Mutations in a nanobody designed against a phage head-tail adapter protein

The target is the phage head-tail adapter protein from Loktanella sp. 3ANDIMAR09.

Target sequence: MLSEEIAFYPLTGNTPDAARQKTTLRAVVRIGTGDNSSVTGGTSRGWGTRLSAGKGQAHVRRSGQVIPDFRKHDKVRLVDRVGQPFFEILTVHDGPSERIVLELGAT

Starting nanobody, numbered sequentially along the chain: QVQLVESGGGLVQAGGSLRLSCAASGRSLGSYVVAWFRQAPGKEREFVAAVTIFDMTYYADSVKGRFTISRDNAKNTVFLQMNSLKPEDTAVYYCAARLSLEASYRPSDYSYWGQGTQVTVSS

Co-folded model of the target and the binder:
Amino acid sequence: MLSEEIAFYPLTGNTPDAARQKTTLRAVVRIGTGDNSSVTGGTSRGWGTRLSAGKGQAHVRRSGQVIPDFRKHDKVRLVDRVGQPFFEILTVHDGPSERIVLELGAT
Amino acid sequence: QVQLVESGGGLVQAGGSLRLSCAASGRSLGSYVVAWFRQAPGKEREFVAAVTIFDMTYYADSVKGRFTISRDNAKNTVFLQMNSLKPEDTAVYYCAARLSLEASYRPSDYSYWGQGTQVTVSS
Repeated sequence: MLSEEIAFYPLTGNTPDAARQKTTLRAVVRIGTGDNSSVTGGTSRGWGTRLSAGKGQAHVRRSGQVIPDFRKHDKVRLVDRVGQPFFEILTVHDGPSERIVLELGAT
Repeated sequence: QVQLVESGGGLVQAGGSLRLSCAASGRSLGSYVVAWFRQAPGKEREFVAAVTIFDMTYYADSVKGRFTISRDNAKNTVFLQMNSLKPEDTAVYYCAARLSLEASYRPSDYSYWGQGTQVTVSS
């Protein structure tokens, strides 16, 4: 499982949220290029049935790092990737599991 | 409230270097655009350099290639490395901060200001 560094930018509207800290953290990030974001999956259920309205997901493990207060419309930047692209957080899935899932959209 | 304190000014000969620091207290500078402005006697305060929350940097044409702005969020400090100094760089240098996604050339767009530090470049 390959994790990468992401930069987290808390926002309120189109303005930085001074009450929450800009920070970096580790996440496993999958960016879709359409239907084939996990081509090696091979299952018919997973193939082509999930044309994502978002552009990807970030999976953040709670253990081993401080978890910031993620909110819809905050930004993340994939600092280890070419171009260091920005994404918007569309949805935060913060359930009982050991990980948080961030649905990411294009900015 | 953010309080800003500049340091590192002084007298230097032309061609020399100085490093200015802008240390903040109260709040983290990581969410702020931080800029340096300067004001020579009898002139208006002018933009020198800025760094955004995305670490994008901007420079006045008169300093581009000679000055470098940088940010160290762990130290809550912004630096201005000034190389190849010229007598026309002589001014009071001010650090300023604004809560925004974008830098600005205009001093009126910045909410927090330091007291200034004098830089004097002798020939």

All structures and effects described here are model predictions, and none has been tested experimentally.

Benchmarked against the starting design, our first reference, the S31Y variant ranks far lower for predicted binding. S31, in CDR1, only grazes target P16, D17 and R20, and with tyrosine there the nanobody has no reliable placement on the target. There may be too little room for a ring.

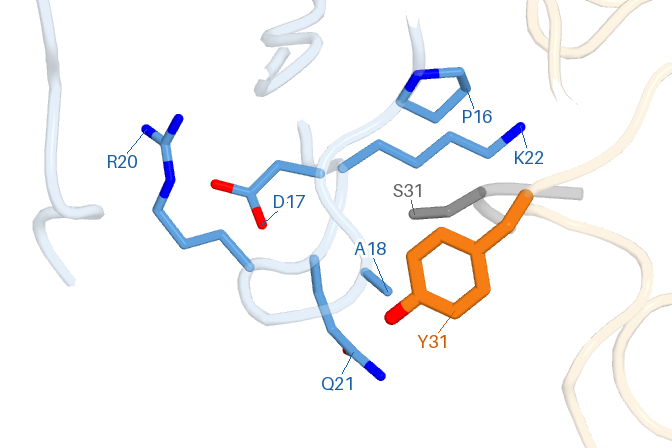
S31Y, with the old side chain in gray, the new one in orange, and target P16, D17, A18, R20, Q21 and K22 in blue. Throughout, dashed lines are the polar contacts of just the one model drawn; a bond that most other predictions lack is treated as absent in the text.

It seems that I53Q, placed in the reference, is highly unfavorable to predicted binding. In CDR2, I53 rests against target Y9 and P16 while its backbone hydrogen-bonds to target K22. The variant has no convincing pose, perhaps because a polar amide is a poor partner for those rings.

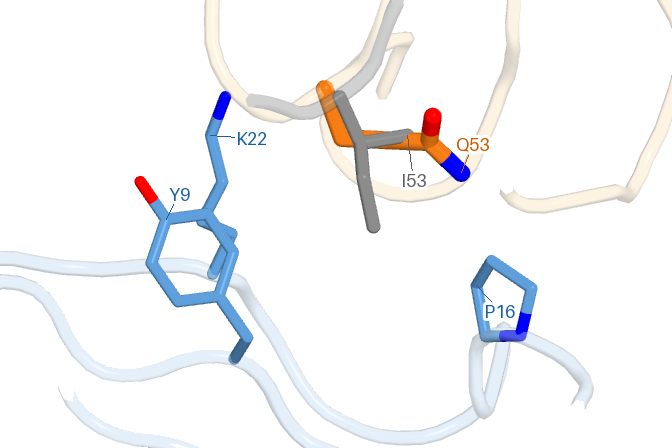
I53Q laid onto the reference pose, with target Y9, P16 and K22.

Let's talk about S31W. It is predicted to hurt binding badly. The serine's light contact with target P16, D17 and R20 gives way to a complex that cannot be modelled with confidence. Tryptophan and tyrosine behave alike here, which suggests that bulk is the problem.

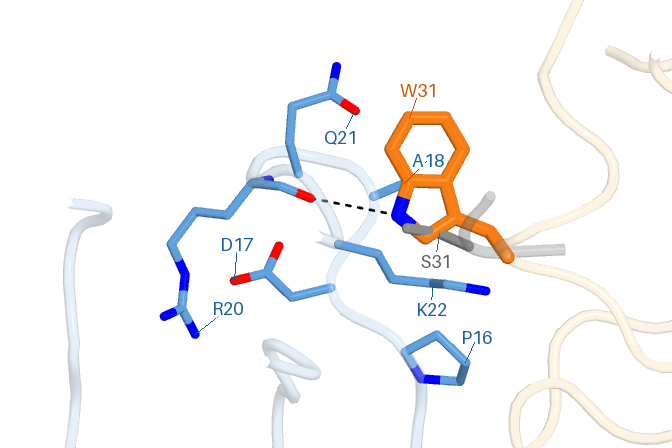
S31W, with target P16, D17, A18, R20, Q21 and K22.

The L99Q variant is expected to leave the nanobody far less able to bind. L99, in CDR3, lies against T15, P16 and A18 in a target loop, and no dependable pose emerges with glutamine. The side chains are similar in size, so the likely cost is the loss of nonpolar contact.

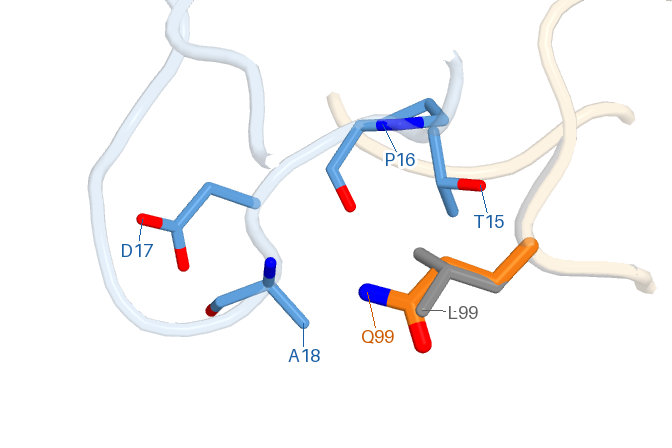
L99Q laid onto the reference pose, with target T15, P16, D17 and A18.

The I53Y mutation greatly boosts predicted affinity, and this variant becomes the reference. Tyrosine keeps the contacts with target Y9 and P16 and the backbone hydrogen bond to K22, adds packing against target L11 and K22, and hydrogen-bonds to the backbone of target P10. It probably succeeds where glutamine fails because its polar group comes on a broad ring that can also pack. Elsewhere, binder G30 gains a backbone hydrogen bond to target K22, and binder S31 takes over from L99 in contacting target A18.

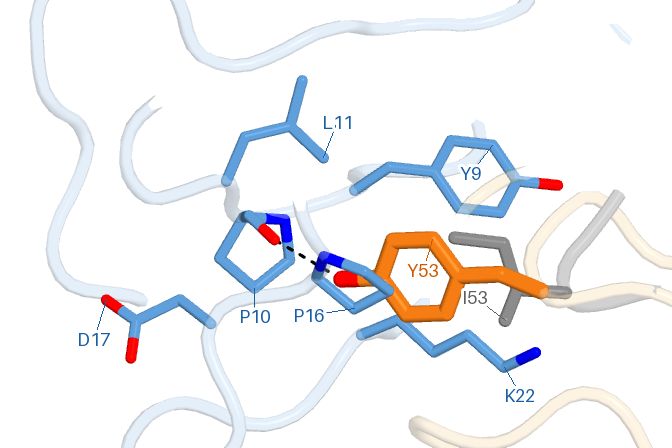
I53Y, with target Y9, P10, L11, P16, D17 and K22.

Against this new reference, the F54K variant ranks far lower for predicted binding. F54, in CDR2, sits on the target strand residues Y9, K75 and F86, with its backbone hydrogen-bonded to target R77. Lysine yields no credible pose, plausibly because it removes the ring and brings a positive charge near target K75 and R77.

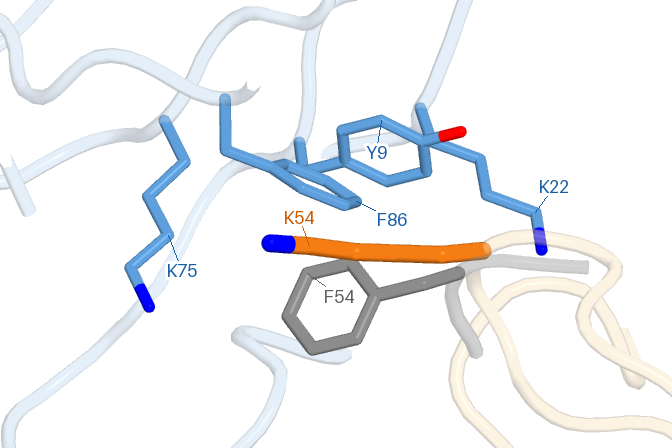
F54K laid onto the reference pose, with target Y9, K22, K75 and F86.

F54V, placed in the reference, seems unfavorable to modelled binding. Valine preserves the contacts with target Y9 and F86 and the backbone bond to R77, but no longer reaches K75, and binder L101 loses target T15. A small hydrophobic residue apparently does only part of the phenylalanine's job.

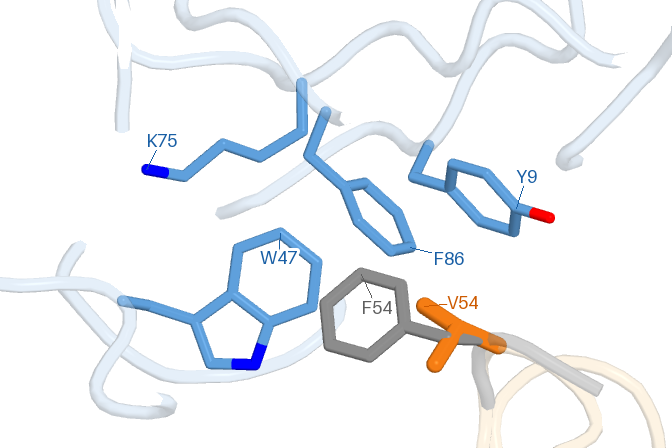
F54V, with target Y9, W47, K75 and F86.

Let's turn to L101F. It severely hurts predicted binding. This CDR3 leucine fits against target N14, T15 and P16, whereas the phenylalanine variant cannot be placed reliably. Both residues are hydrophobic, so size or shape presumably matters along this loop.

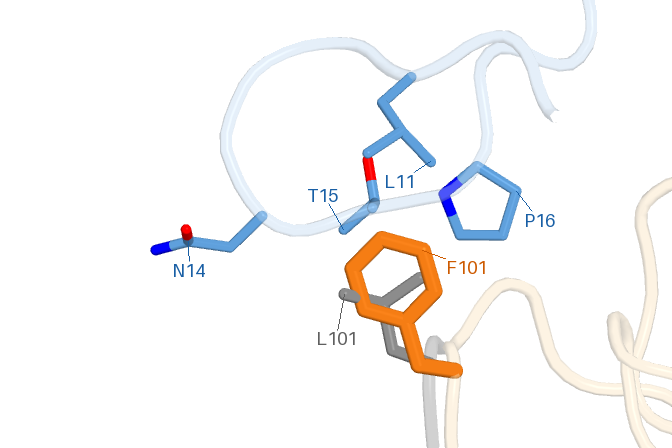
L101F, with target L11, N14, T15 and P16.

The R98V variant is predicted to leave the nanobody about as able to bind as before. Neither arginine nor valine makes a consistent target contact from this CDR3 position, which fits the neutral result. The reference keeps R98.

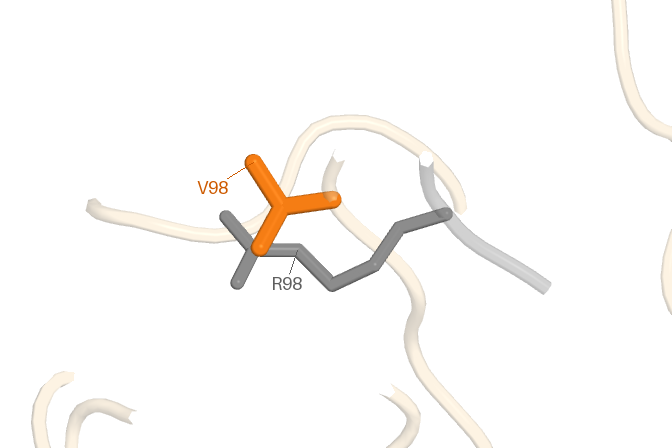
R98V, with no target residue close enough to be drawn.

The L99I mutation compromises predicted affinity. In the current reference, leucine leans on target P16, while isoleucine has no lasting contact with the target. Binder D55 gains a hydrogen bond to target Y9, evidently without making up the loss. Branching nearer the backbone may keep the side chain from meeting the proline.

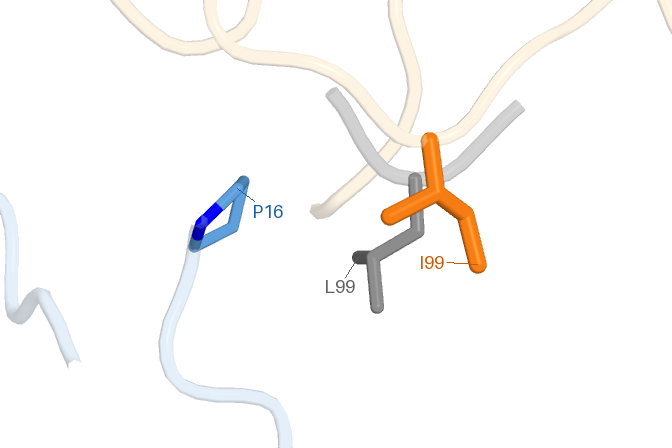
L99I, with target P16.

Benchmarked against the reference, the G30N variant ranks about equally for predicted binding. In CDR1, asparagine retains the glycine's backbone hydrogen bond to target K22, adds a bond to that lysine's backbone, and lies against target Q21 and K22. The contacts do not explain why this brings no gain, and G30 stays.

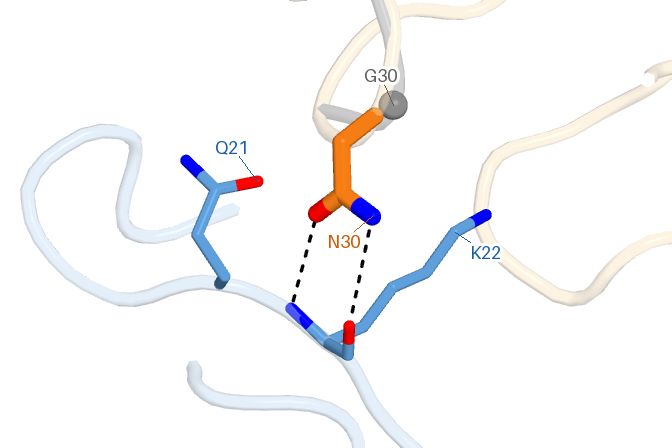
G30N, with target Q21 and K22.

It seems that S28F is favorable to predicted binding, and it joins I53Y in the reference. The CDR1 serine only brushes target Q21, but phenylalanine settles against both Q21 and K22, and binder L99 regains target A18. Although glutamine and lysine have polar tips, their methylene groups probably give the ring a nonpolar surface to cover.

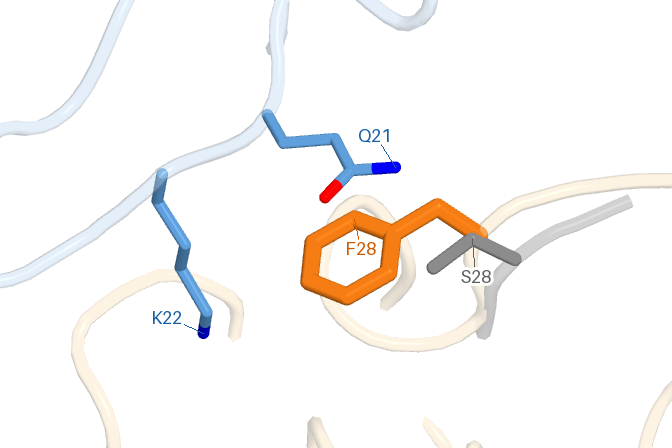
S28F, with target Q21 and K22.

Let's consider F28D. It hurts computed binding. Aspartate gives up the packing against target Q21 and K22 for a glancing contact with Q21, and binder L99 loses target A18. One might expect a carboxylate to pair with target K22, but no such salt bridge appears.

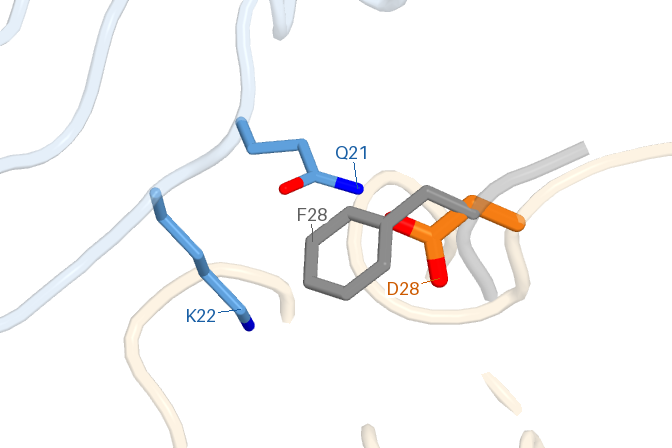
F28D, with target Q21 and K22.

The Y53R variant is expected to leave the nanobody much less able to bind. Tyrosine spans target Y9, L11, P16 and K22 and bonds to the P10 backbone, whereas arginine leaves the pose unresolved. A flexible, charged side chain likely suits this largely nonpolar patch poorly, especially beside target K22.

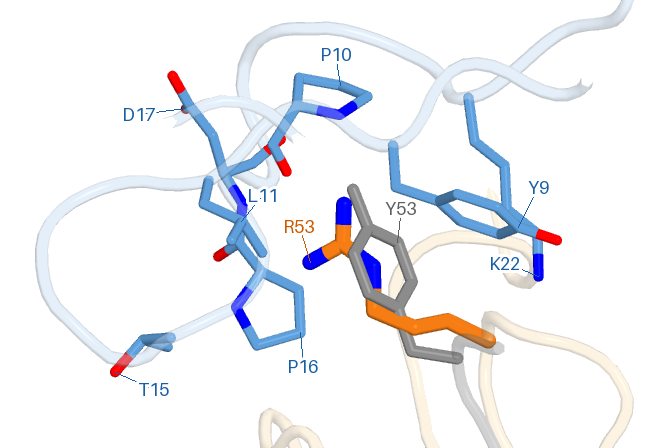
Y53R laid onto the reference pose, with target Y9, P10, L11, T15, P16, D17 and K22.

The Y53D mutation sharply compromises predicted affinity. Again no trustworthy pose replaces the tyrosine's network of contacts. Aspartate is short and would probably be costly to bury against target L11 and P16. With glutamine and both charges faring poorly, this position appears to need substantial nonpolar surface.

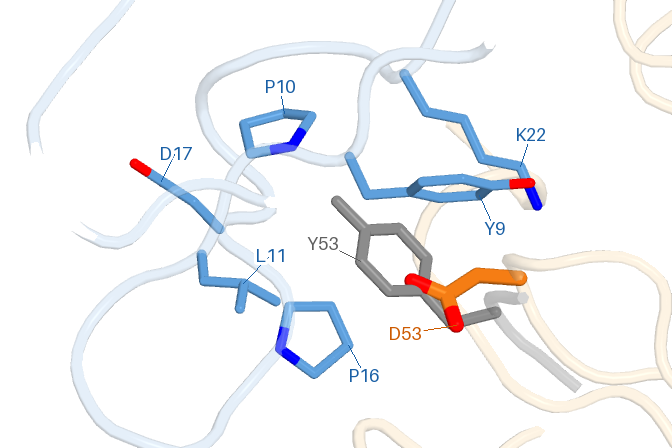
Y53D laid onto the reference pose, with target Y9, P10, L11, P16, D17 and K22.

Compared with the reference, the F28I variant ranks lower for predicted binding. Isoleucine loses target K22 and only skims Q21, and binder L99 again parts from target A18. Hydrophobicity alone seems insufficient without the reach and flat face of the ring.

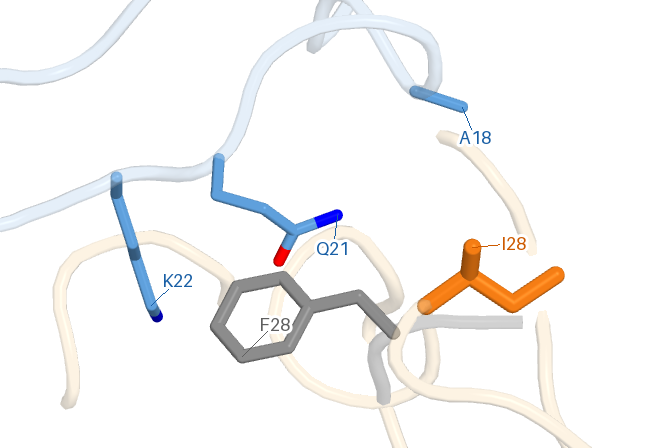
F28I, with target A18, Q21 and K22.

The best design overall is S28F/I53Y, which ranks far above the start for predicted binding and has an interface modelled with moderate confidence.

Final sequence: QVQLVESGGGLVQAGGSLRLSCAASGRFLGSYVVAWFRQAPGKEREFVAAVTYFDMTYYADSVKGRFTISRDNAKNTVFLQMNSLKPEDTAVYYCAARLSLEASYRPSDYSYWGQGTQVTVSS

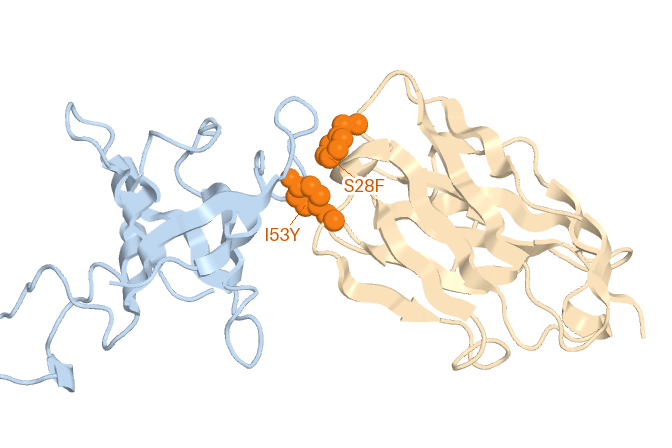
The final complex, with the target in pale blue, the nanobody in pale orange and the S28F/I53Y side chains as orange spheres.

For this target, the predictions favor an aromatic pair in CDR2. Binder Y53 covers target Y9, L11, P16 and K22 and hydrogen-bonds to the P10 backbone, while binder F54 covers target Y9, K75 and F86. They also favor phenylalanine at binder position 28, against target Q21 and K22, and leucines at binder positions 99 and 101, along the target loop around P16. Backbone hydrogen bonds run from binder G30 and Y53 to target K22, and from binder F54 to target R77. Target K22 also forms a salt bridge with binder D55 and lies near the like charge of binder R71, though no variant tests either position.

The predictions argue against large aromatics at binder position 31, glutamine or either charge at 53, and lysine or valine at 54. They likewise disfavor aspartate or isoleucine in place of F28, glutamine or isoleucine at 99, and phenylalanine at 101. Most of this site appears to want nonpolar side chains, each with a shape matched to the patch it covers.